Client: The residue that stands out at this site is a glutamate on the first strand of my target, RelE from Bartonella schoenbuchensis.

The target sequence is MQTVIETMAYLTSAKEEGISSDELSDIISFIAANPSAGDLMQGTGGARKVRFPTKQKGKSGGYRIITFFSGQNTPVFLLDIYSKSSQGNLTKTERNELKKILTALLNEYRREI

My starting minibinder is SRREGLEAFLSFLRTGDPDKRFPTFRLRRAGGEEGTIEEYVEDLRRVPIFARFPEEDLEKLVRPAISMQ

Computed backbone of the complex, before any changes:
Amino acid sequence: MQTVIETMAYLTSAKEEGISSDELSDIISFIAANPSAGDLMQGTGGARKVRFPTKQKGKSGGYRIITFFSGQNTPVFLLDIYSKSSQGNLTKTERNELKKILTALLNEYRREI
Amino acid sequence: SRREGLEAFLSFLRTGDPDKRFPTFRLRRAGGEEGTIEEYVEDLRRVPIFARFPEEDLEKLVRPAISMQ
């Protein structure tokens, strides 16, 4: 099972959506066991969109979780979450911002001396 | 707010700044299982951006990431 990295963007969005602590735990368990779940999102450099159910009223379409998994033995990043009822598809600008993040994650950081 | 969070994370990655004004990330495992600090350090080192961080710097990232509410 993979380690899960919850980014601040994900945690902020989860708080805004009123996602319960039980739901957060269920998401971690699912993603850790299924790191390749979801559909690749064009224009993001490898992010995936995962559909996740909820029983919360007003959220009958469930959640969409934006994830990144680069390969076996690496952590899975949770990059964002939103309910279908509160948010549409990511814009081109948002996908370009994800591409910048994923490009940064895949390049080694070098401190200059 | 979504855009704000992404920009903060990206800024953290670029600067490596010890300012600590921006929150880090949270580290979790399935079923409430707790990893050791050493295990999480090894997990982070597999991510290319962290591959060349000294171990002491990775521990500084991991410790708050496992205790964050």
């Amino acid at each position: 099972m993979q380690t899960v990295i919850e980014t601040m963007a994900y945690l902020t969005s989860a708080k805004e959506e009123g996602i319960s602590s039980d739901e957060l735990s269920d998401i971690i368990s699912f993603i850790a066991a299924n790191p390749s779940a979801g559909d690749l999102m064009q224009g993001t450099g490898g992010a995936r969109k995962v559909r996740f159910p909820t029983k919360q009223k007003g959220k009958s379409g469930g959640y969409r979780i934006i994830t990144f998994f680069s390969g076996q033995n690496t952590p899975v990043f949770l990059l964002d979450i939103y309910s279908k009822s509160s948010q549409g598809n990511l814009t081109k600008t948002e996908r370009n911002e994800l591409k910048k993040i994923l490009t940064a994650l895949l390049n080694e950081y070098r401190r200059e001396i | 707010s979504r855009r704000e969070g992404l920009e903060a994370f990206l800024s953290f990655l670029r600067t490596g700044d010890p300012d600590k004004r921006f929150p880090t990330f949270r580290l979790r495992r399935a079923g409430g299982e707790e990893g050791t600090i050493e295990e999480y350090v090894e997990d982070l080192r597999r991510v290319p951006i962290f591959a060349r961080f000294p171990e002491e710097d990775l521990e500084k990232l991991v410790r708050p990431a496992i205790s964050m509410q």

Consultant: That glutamate is target Glu6, which forms a salt bridge with binder Arg26 where two strands pair. All structures here are computed models, and all outcomes are predictions drawn from them, not measurements. Each swap is in the binder and is made on the incumbent, the best design so far.

Client: How do Leu10 to Lys and Ile49 to Leu alter recognition of the target?

Consultant: Predicted recognition is about unchanged, so the starting design stays. Lys10, in the first helix, still touches target Ile101 and adds a salt bridge to Glu97. Leu49, in a loop, preserves isoleucine's backbone bonds and its packing against target Leu105 and Tyr109.

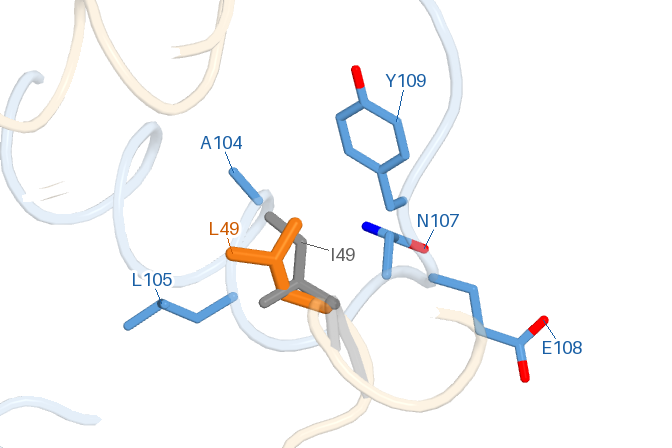
Ile49 to Leu near target Leu105 and Tyr109, with the old side chain gray, the new one orange and target residues blue. Here and below, any dashes link polar atoms that lie close in one sampled model; only those that persist from model to model count as bonds in the text.

Client: What do Arg26 to Asn and Ile49 to Asn do to binding?

Consultant: They weaken predicted binding. Asn26 still hydrogen-bonds to target Glu6 but gives up the salt bridge and the contact with Leu11. Polar Asn49 loses the loop's backbone bonds and only grazes target Leu105.

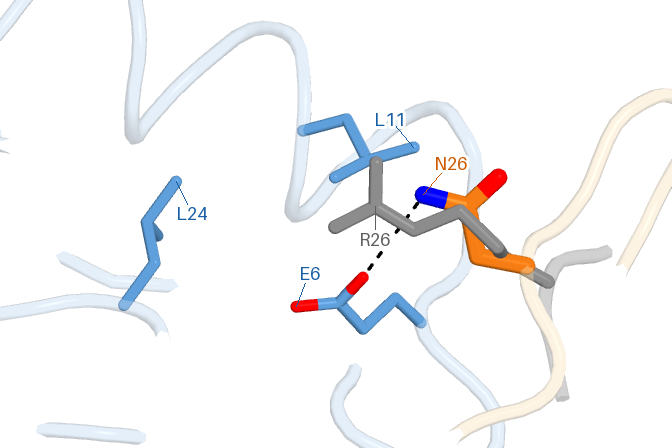
Arg26 to Asn beside target Glu6, Leu11 and Leu24.

Client: Would a variant with Leu27 to Met, Arg52 to His and Phe53 to Asn bind more weakly or more strongly?

Consultant: More weakly, the models suggest. Met27 keeps the strand's contact with target Ile5. The loop swaps remove Arg52's salt bridge to target Glu108 and Phe53's packing on Tyr109, which may explain the drop.

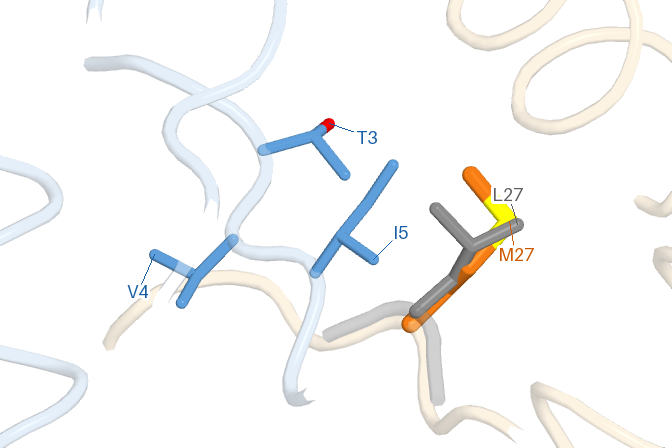
Leu27 to Met beside target Thr3, Val4 and Ile5.

Client: Do Arg26 to Leu, Asp43 to Met and Met68 to Arg reduce affinity?

Consultant: Yes, predicted affinity falls sharply, and no reliable complex emerges. Leucine cannot replace the salt bridge to target Glu6, methionine is a poor substitute for Asp43's hydrogen bond to target Thr3, and Arg68 brings charge to a position that touched target Met8.

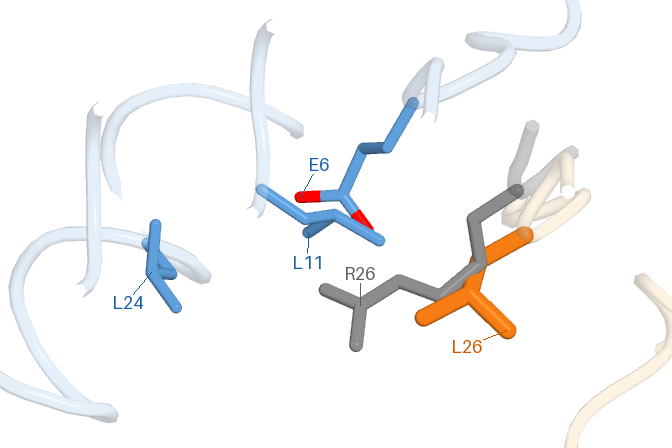
Arg26 to Leu beside target Glu6, Leu11 and Leu24.

Client: Sort Arg3 to Pro, Leu6 to Ile and Arg14 to Val, taken together: stronger, weaker or no change?

Consultant: A much weaker binder, by prediction. Pro3 and Val14 gain packing, but Ile6 trades target Ile101 for Asp80, and binder Arg2 loses its salt bridge to target Glu94. Proline and two beta-branched residues may also unsettle this helix.

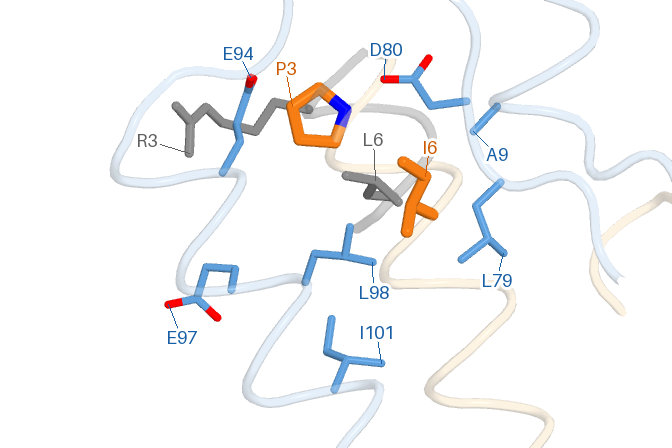
Leu6 to Ile and Arg3 to Pro near target Ala9, Asp80, Glu94 and Ile101.

Client: I only have budget for improvements. Does Ser1 to Thr with Gly16 to Met and Phe25 to Asp qualify?

Consultant: It doesn't; predicted binding drops steeply, leaving no trustworthy pose. Ser1 and Gly16 only brushed the target, whereas Phe25 lay against target Ile5, a greasy partner ill suited to aspartate.

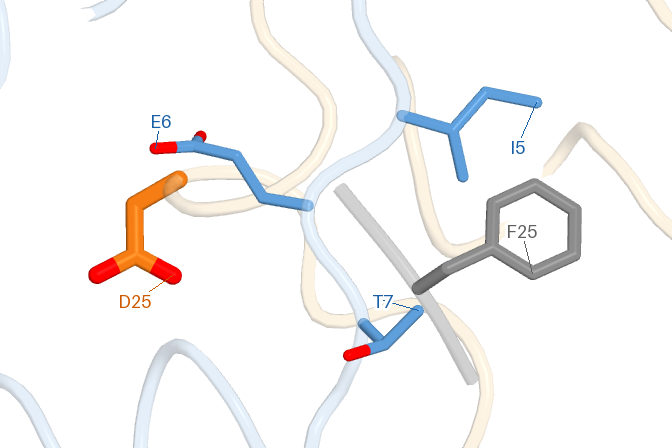
Phe25 to Asp, overlaid on the earlier pose, beside target Ile5, Glu6 and Thr7.

Client: How is recognition altered by Leu13 to Arg, Phe25 to Glu and Arg52 to Glu?

Consultant: It worsens greatly in the models, which settle on no dependable arrangement. Charges replace the side chains that covered target Leu105 and Ile5, and Glu52 would be expected to repel target Glu108.

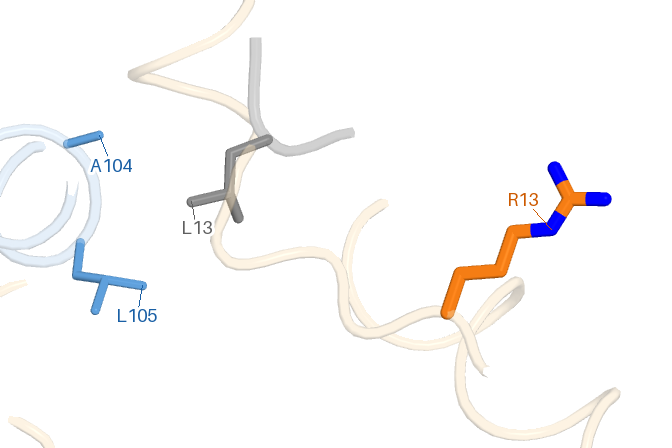
Leu13 to Arg, overlaid on the earlier pose, beside target Ala104 and Leu105.

Client: What happens to binding with Arg3 to Lys, Leu13 to Trp and Arg28 to Ile?

Consultant: It is predicted to weaken severely, with no convincing pose. Tryptophan may be too bulky against target Leu105. Arg28 paired with target Val4 and reached Ile28, a reach the shorter isoleucine may lack.

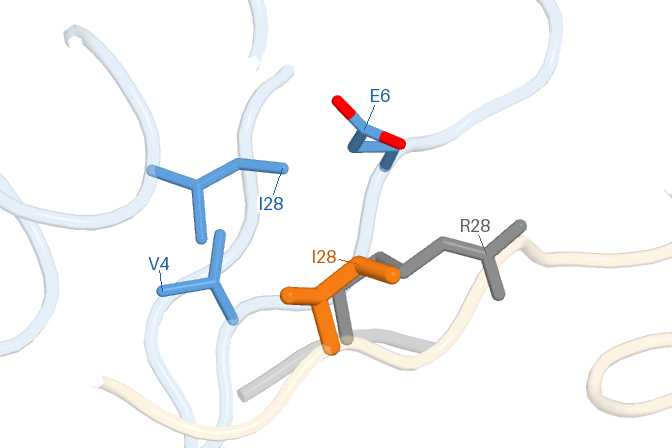
Arg28 to Ile near target Val4, Glu6 and Ile28.

Client: Would Tyr40 to Thr with Pro48 to Leu bind more weakly or more strongly?

Consultant: Far more weakly, going by the prediction, and the placement is uncertain. Tyr40, in the second helix, rested on target Thr3. Pro48 sat against target Leu106, and its ring probably shapes the binder's loop.

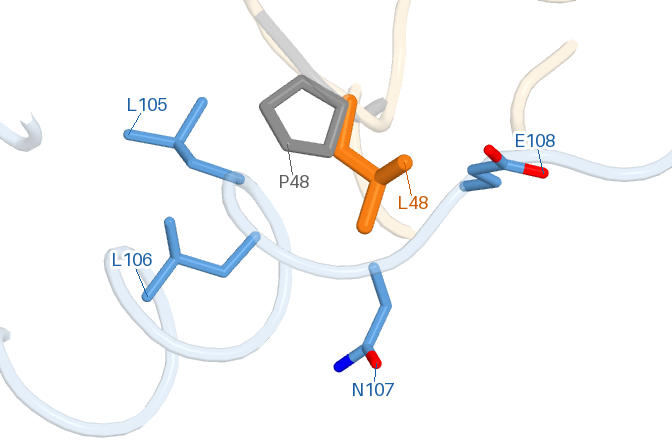
Pro48 to Leu, overlaid on the earlier pose, near target Leu105, Leu106 and Asn107.

Client: Do Tyr40 to Ala and Leu44 to Phe lower affinity?

Consultant: Yes, computed affinity plunges, and no pose is credible. Alanine removes the ring that met target Thr3. Leu44 hardly reached target Ile5, so phenylalanine might instead crowd the binder's own core.

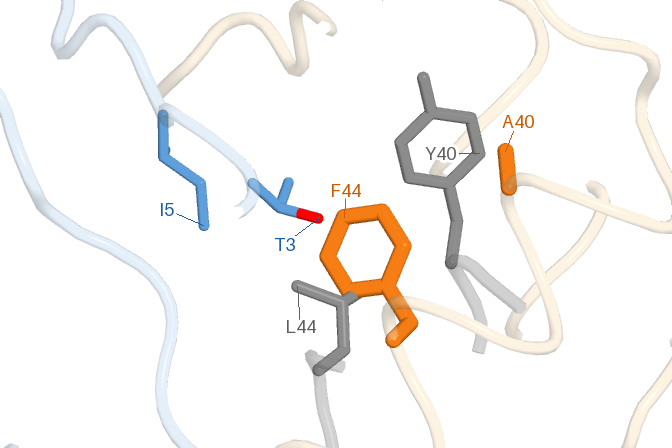
Tyr40 to Ala and Leu44 to Phe near target Thr3 and Ile5.

Client: Which bin takes Arg3 to Leu with Gly5 to Leu: stronger, weaker or no change?

Consultant: Stronger binder, as predicted, and it becomes the incumbent. Both positions used to skim the target. Now Leu3 packs against target Glu94, and Leu5 against Ala9 and Thr12. Replacing glycine may also steady the helix, though neither swap is tested alone.

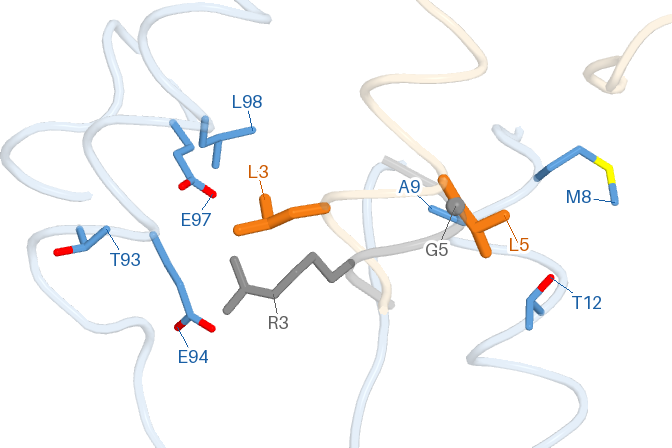
Arg3 to Leu and Gly5 to Leu near target Ala9, Thr12 and Glu94.

Client: Does Leu3 to Arg with Pro48 to Glu earn a place in my budget?

Consultant: No; modelled binding falls heavily, with no reliable pose. Leucine's packing on target Glu94 is given up, and a flexible, charged residue replaces the proline against target Leu106 and Asn107.

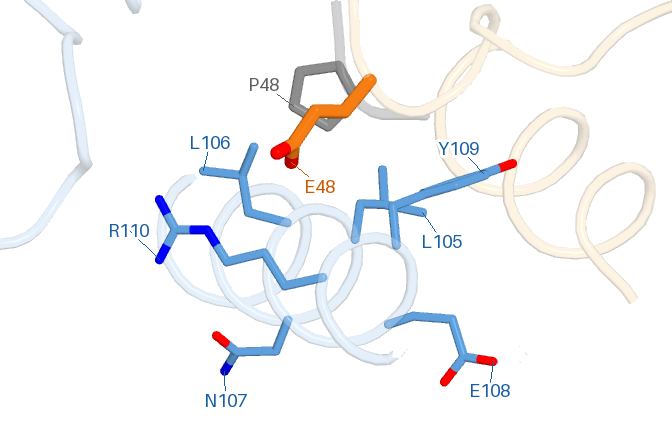
Pro48 to Glu near target Leu106, Asn107 and Glu108.

Client: How do Asp43 to Glu and Pro48 to Glu affect recognition?

Consultant: Predicted recognition is far worse. Glu43 keeps the hydrogen bond to target Thr3, but Glu48 leaves target Leu106 and Asn107 for Tyr109. The binder shifts, pulling its Leu5 off target Ala9 and Thr12.

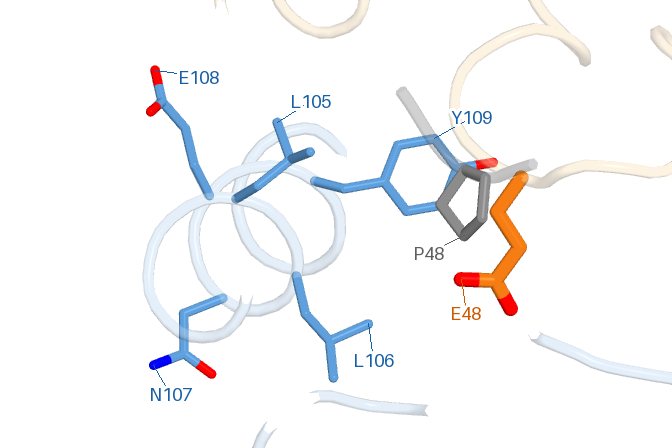
Pro48 to Glu near target Leu106, Asn107 and Tyr109.

Client: What do Thr15 to Ser, Pro18 to Val and Thr24 to Pro do to binding?

Consultant: They strengthen predicted binding, and all three carry forward. Ser15 and Val18 make no lasting target contact. Pro24 gains a backbone hydrogen bond with target Met8, which threonine only grazed, plausibly extending the strand pairing.

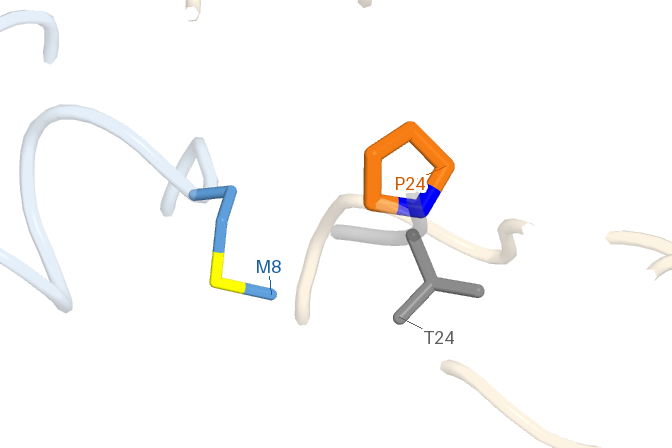
Thr24 to Pro beside target Met8.

Client: Would Leu27 to Gln, Arg29 to His and Pro48 to Tyr make a weaker binder or a stronger one?

Consultant: Much weaker, the prediction says, with no settled pose. Glutamine puts a polar group against target Ile5, histidine may miss Arg29's hydrogen bond to target Thr3, and tyrosine removes the proline beside target Leu106.

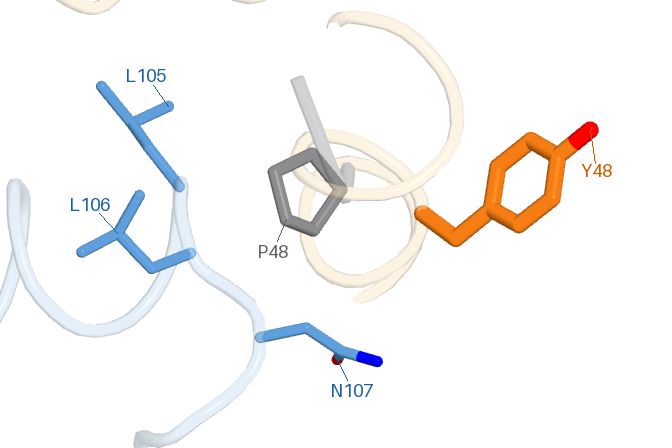
Pro48 to Tyr, overlaid on the earlier pose, near target Leu105, Leu106 and Asn107.

Client: Do Leu3 to Lys, Arg28 to Leu and Arg52 to Leu cost affinity?

Consultant: Yes, expected affinity drops a long way, and no dependable complex forms. Arg52 has no steady contact in the incumbent. Likelier causes are losing Leu3 against target Glu94 and Leu98, or Arg28 against target Ile28.

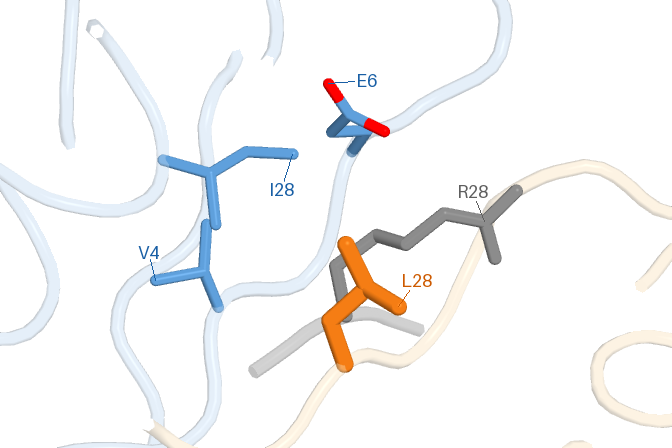
Arg28 to Leu near target Val4, Glu6 and Ile28.

Client: Sort the variant with Asp17 to Lys, Ile49 to Val and Glu55 to Gln: stronger, weaker or no change?

Consultant: Predicted stronger, making it the incumbent. Val49 keeps the backbone bond and packing with target Leu105 and adds Ala104. Binder Arg2 switches from target Ser13 and Glu16 to Gln87 and Glu94. Lys17 and Gln55 make no steady target contact, so contacts cannot explain their share.

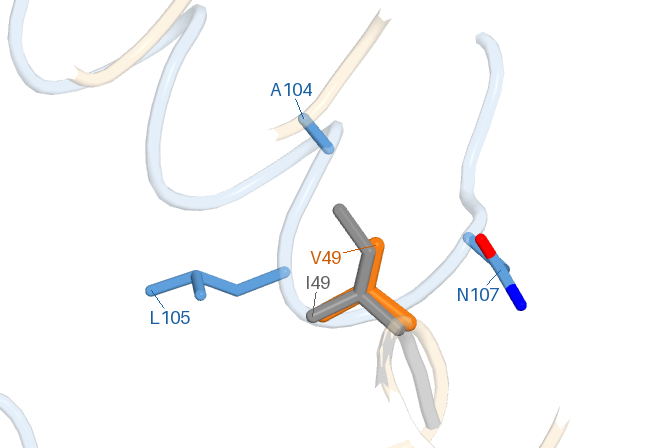
Ile49 to Val beside target Ala104, Leu105 and Asn107.

Client: Is Arg28 to Met with Asp43 to Thr and Arg46 to Tyr worth my budget?

Consultant: It isn't; computed binding goes far down. Met28 retains arginine's contacts, but Thr43 loses the hydrogen bond to target Thr3, and Tyr46 loses the one to the backbone of target Asn73. Their new packing apparently fails to compensate.

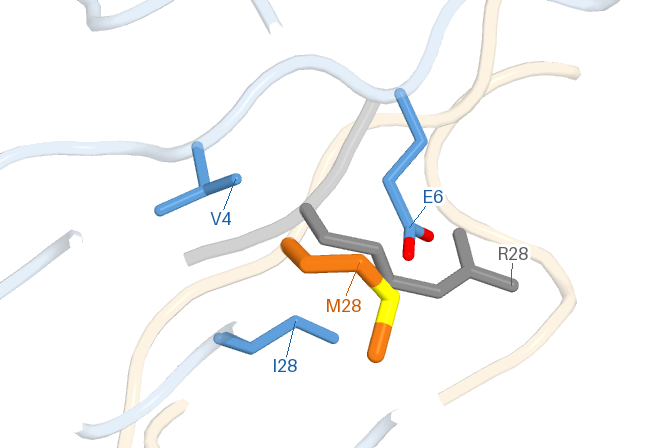
Arg28 to Met near target Val4, Glu6 and Ile28.

Client: How do Glu7 to Arg, Leu13 to Ala and Gln69 to Pro change recognition?

Consultant: It worsens greatly in the prediction. Arg7 turns a like-charge encounter with target Glu97 into a salt bridge, but Ala13 abandons target Ile101, Ala104 and Leu105. That lost packing probably outweighs the new bridge. Position 69 makes no steady contact either way.

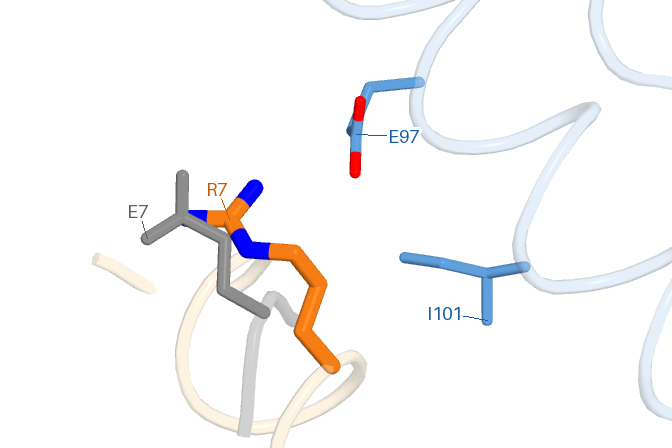
Glu7 to Arg beside target Glu97 and Ile101.

Client: Which design comes out best, and what does this target want?

Consultant: The best carries Leu3, Leu5, Ser15, Lys17, Val18, Pro24, Val49 and Gln55. It is predicted to bind far better than the start, with a confidently modelled interface.

Its sequence is SRLELLEAFLSFLRSGKVDKRFPPFRLRRAGGEEGTIEEYVEDLRRVPVFARFPQEDLEKLVRPAISMQ

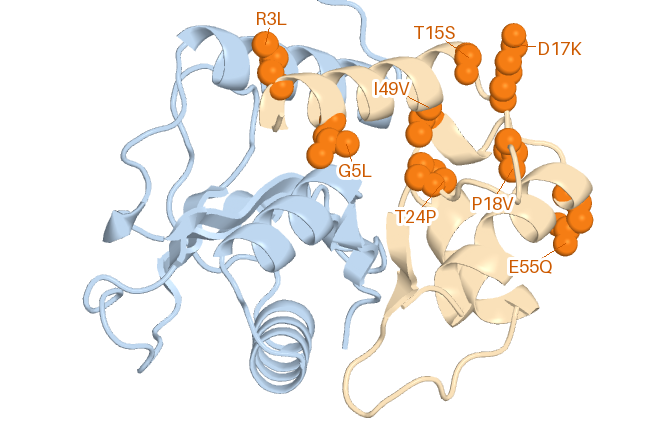
The final complex, with the target pale blue, the binder pale orange and side chains that differ from the start as orange spheres.

Consultant: The predictions favor a binder strand paired with the target's first strand, with hydrophobic Phe25 and Leu27 over target Ile5, Arg26 meeting target Glu6, and Pro24 and Arg28 at either end. Around target Thr3, they favor keeping binder Arg29, Tyr40 and Asp43, with Arg46 reaching target Asn73.

Along the target's last helix, they favor binder leucines at 3, 6 and 13, then Pro48 and an aliphatic residue at 49. Binder Leu5 covers target Ala9 and Thr12, while Arg2 pairs with target Asp80 and Glu94.

They disfavor charges against target Ile5 or Leu105, replacing binder Leu13, Arg28 or Pro48, and trading hydrogen bonds or hydrophobic packing for a new contact elsewhere. Because the swaps come in groups, each single-position preference remains an inference.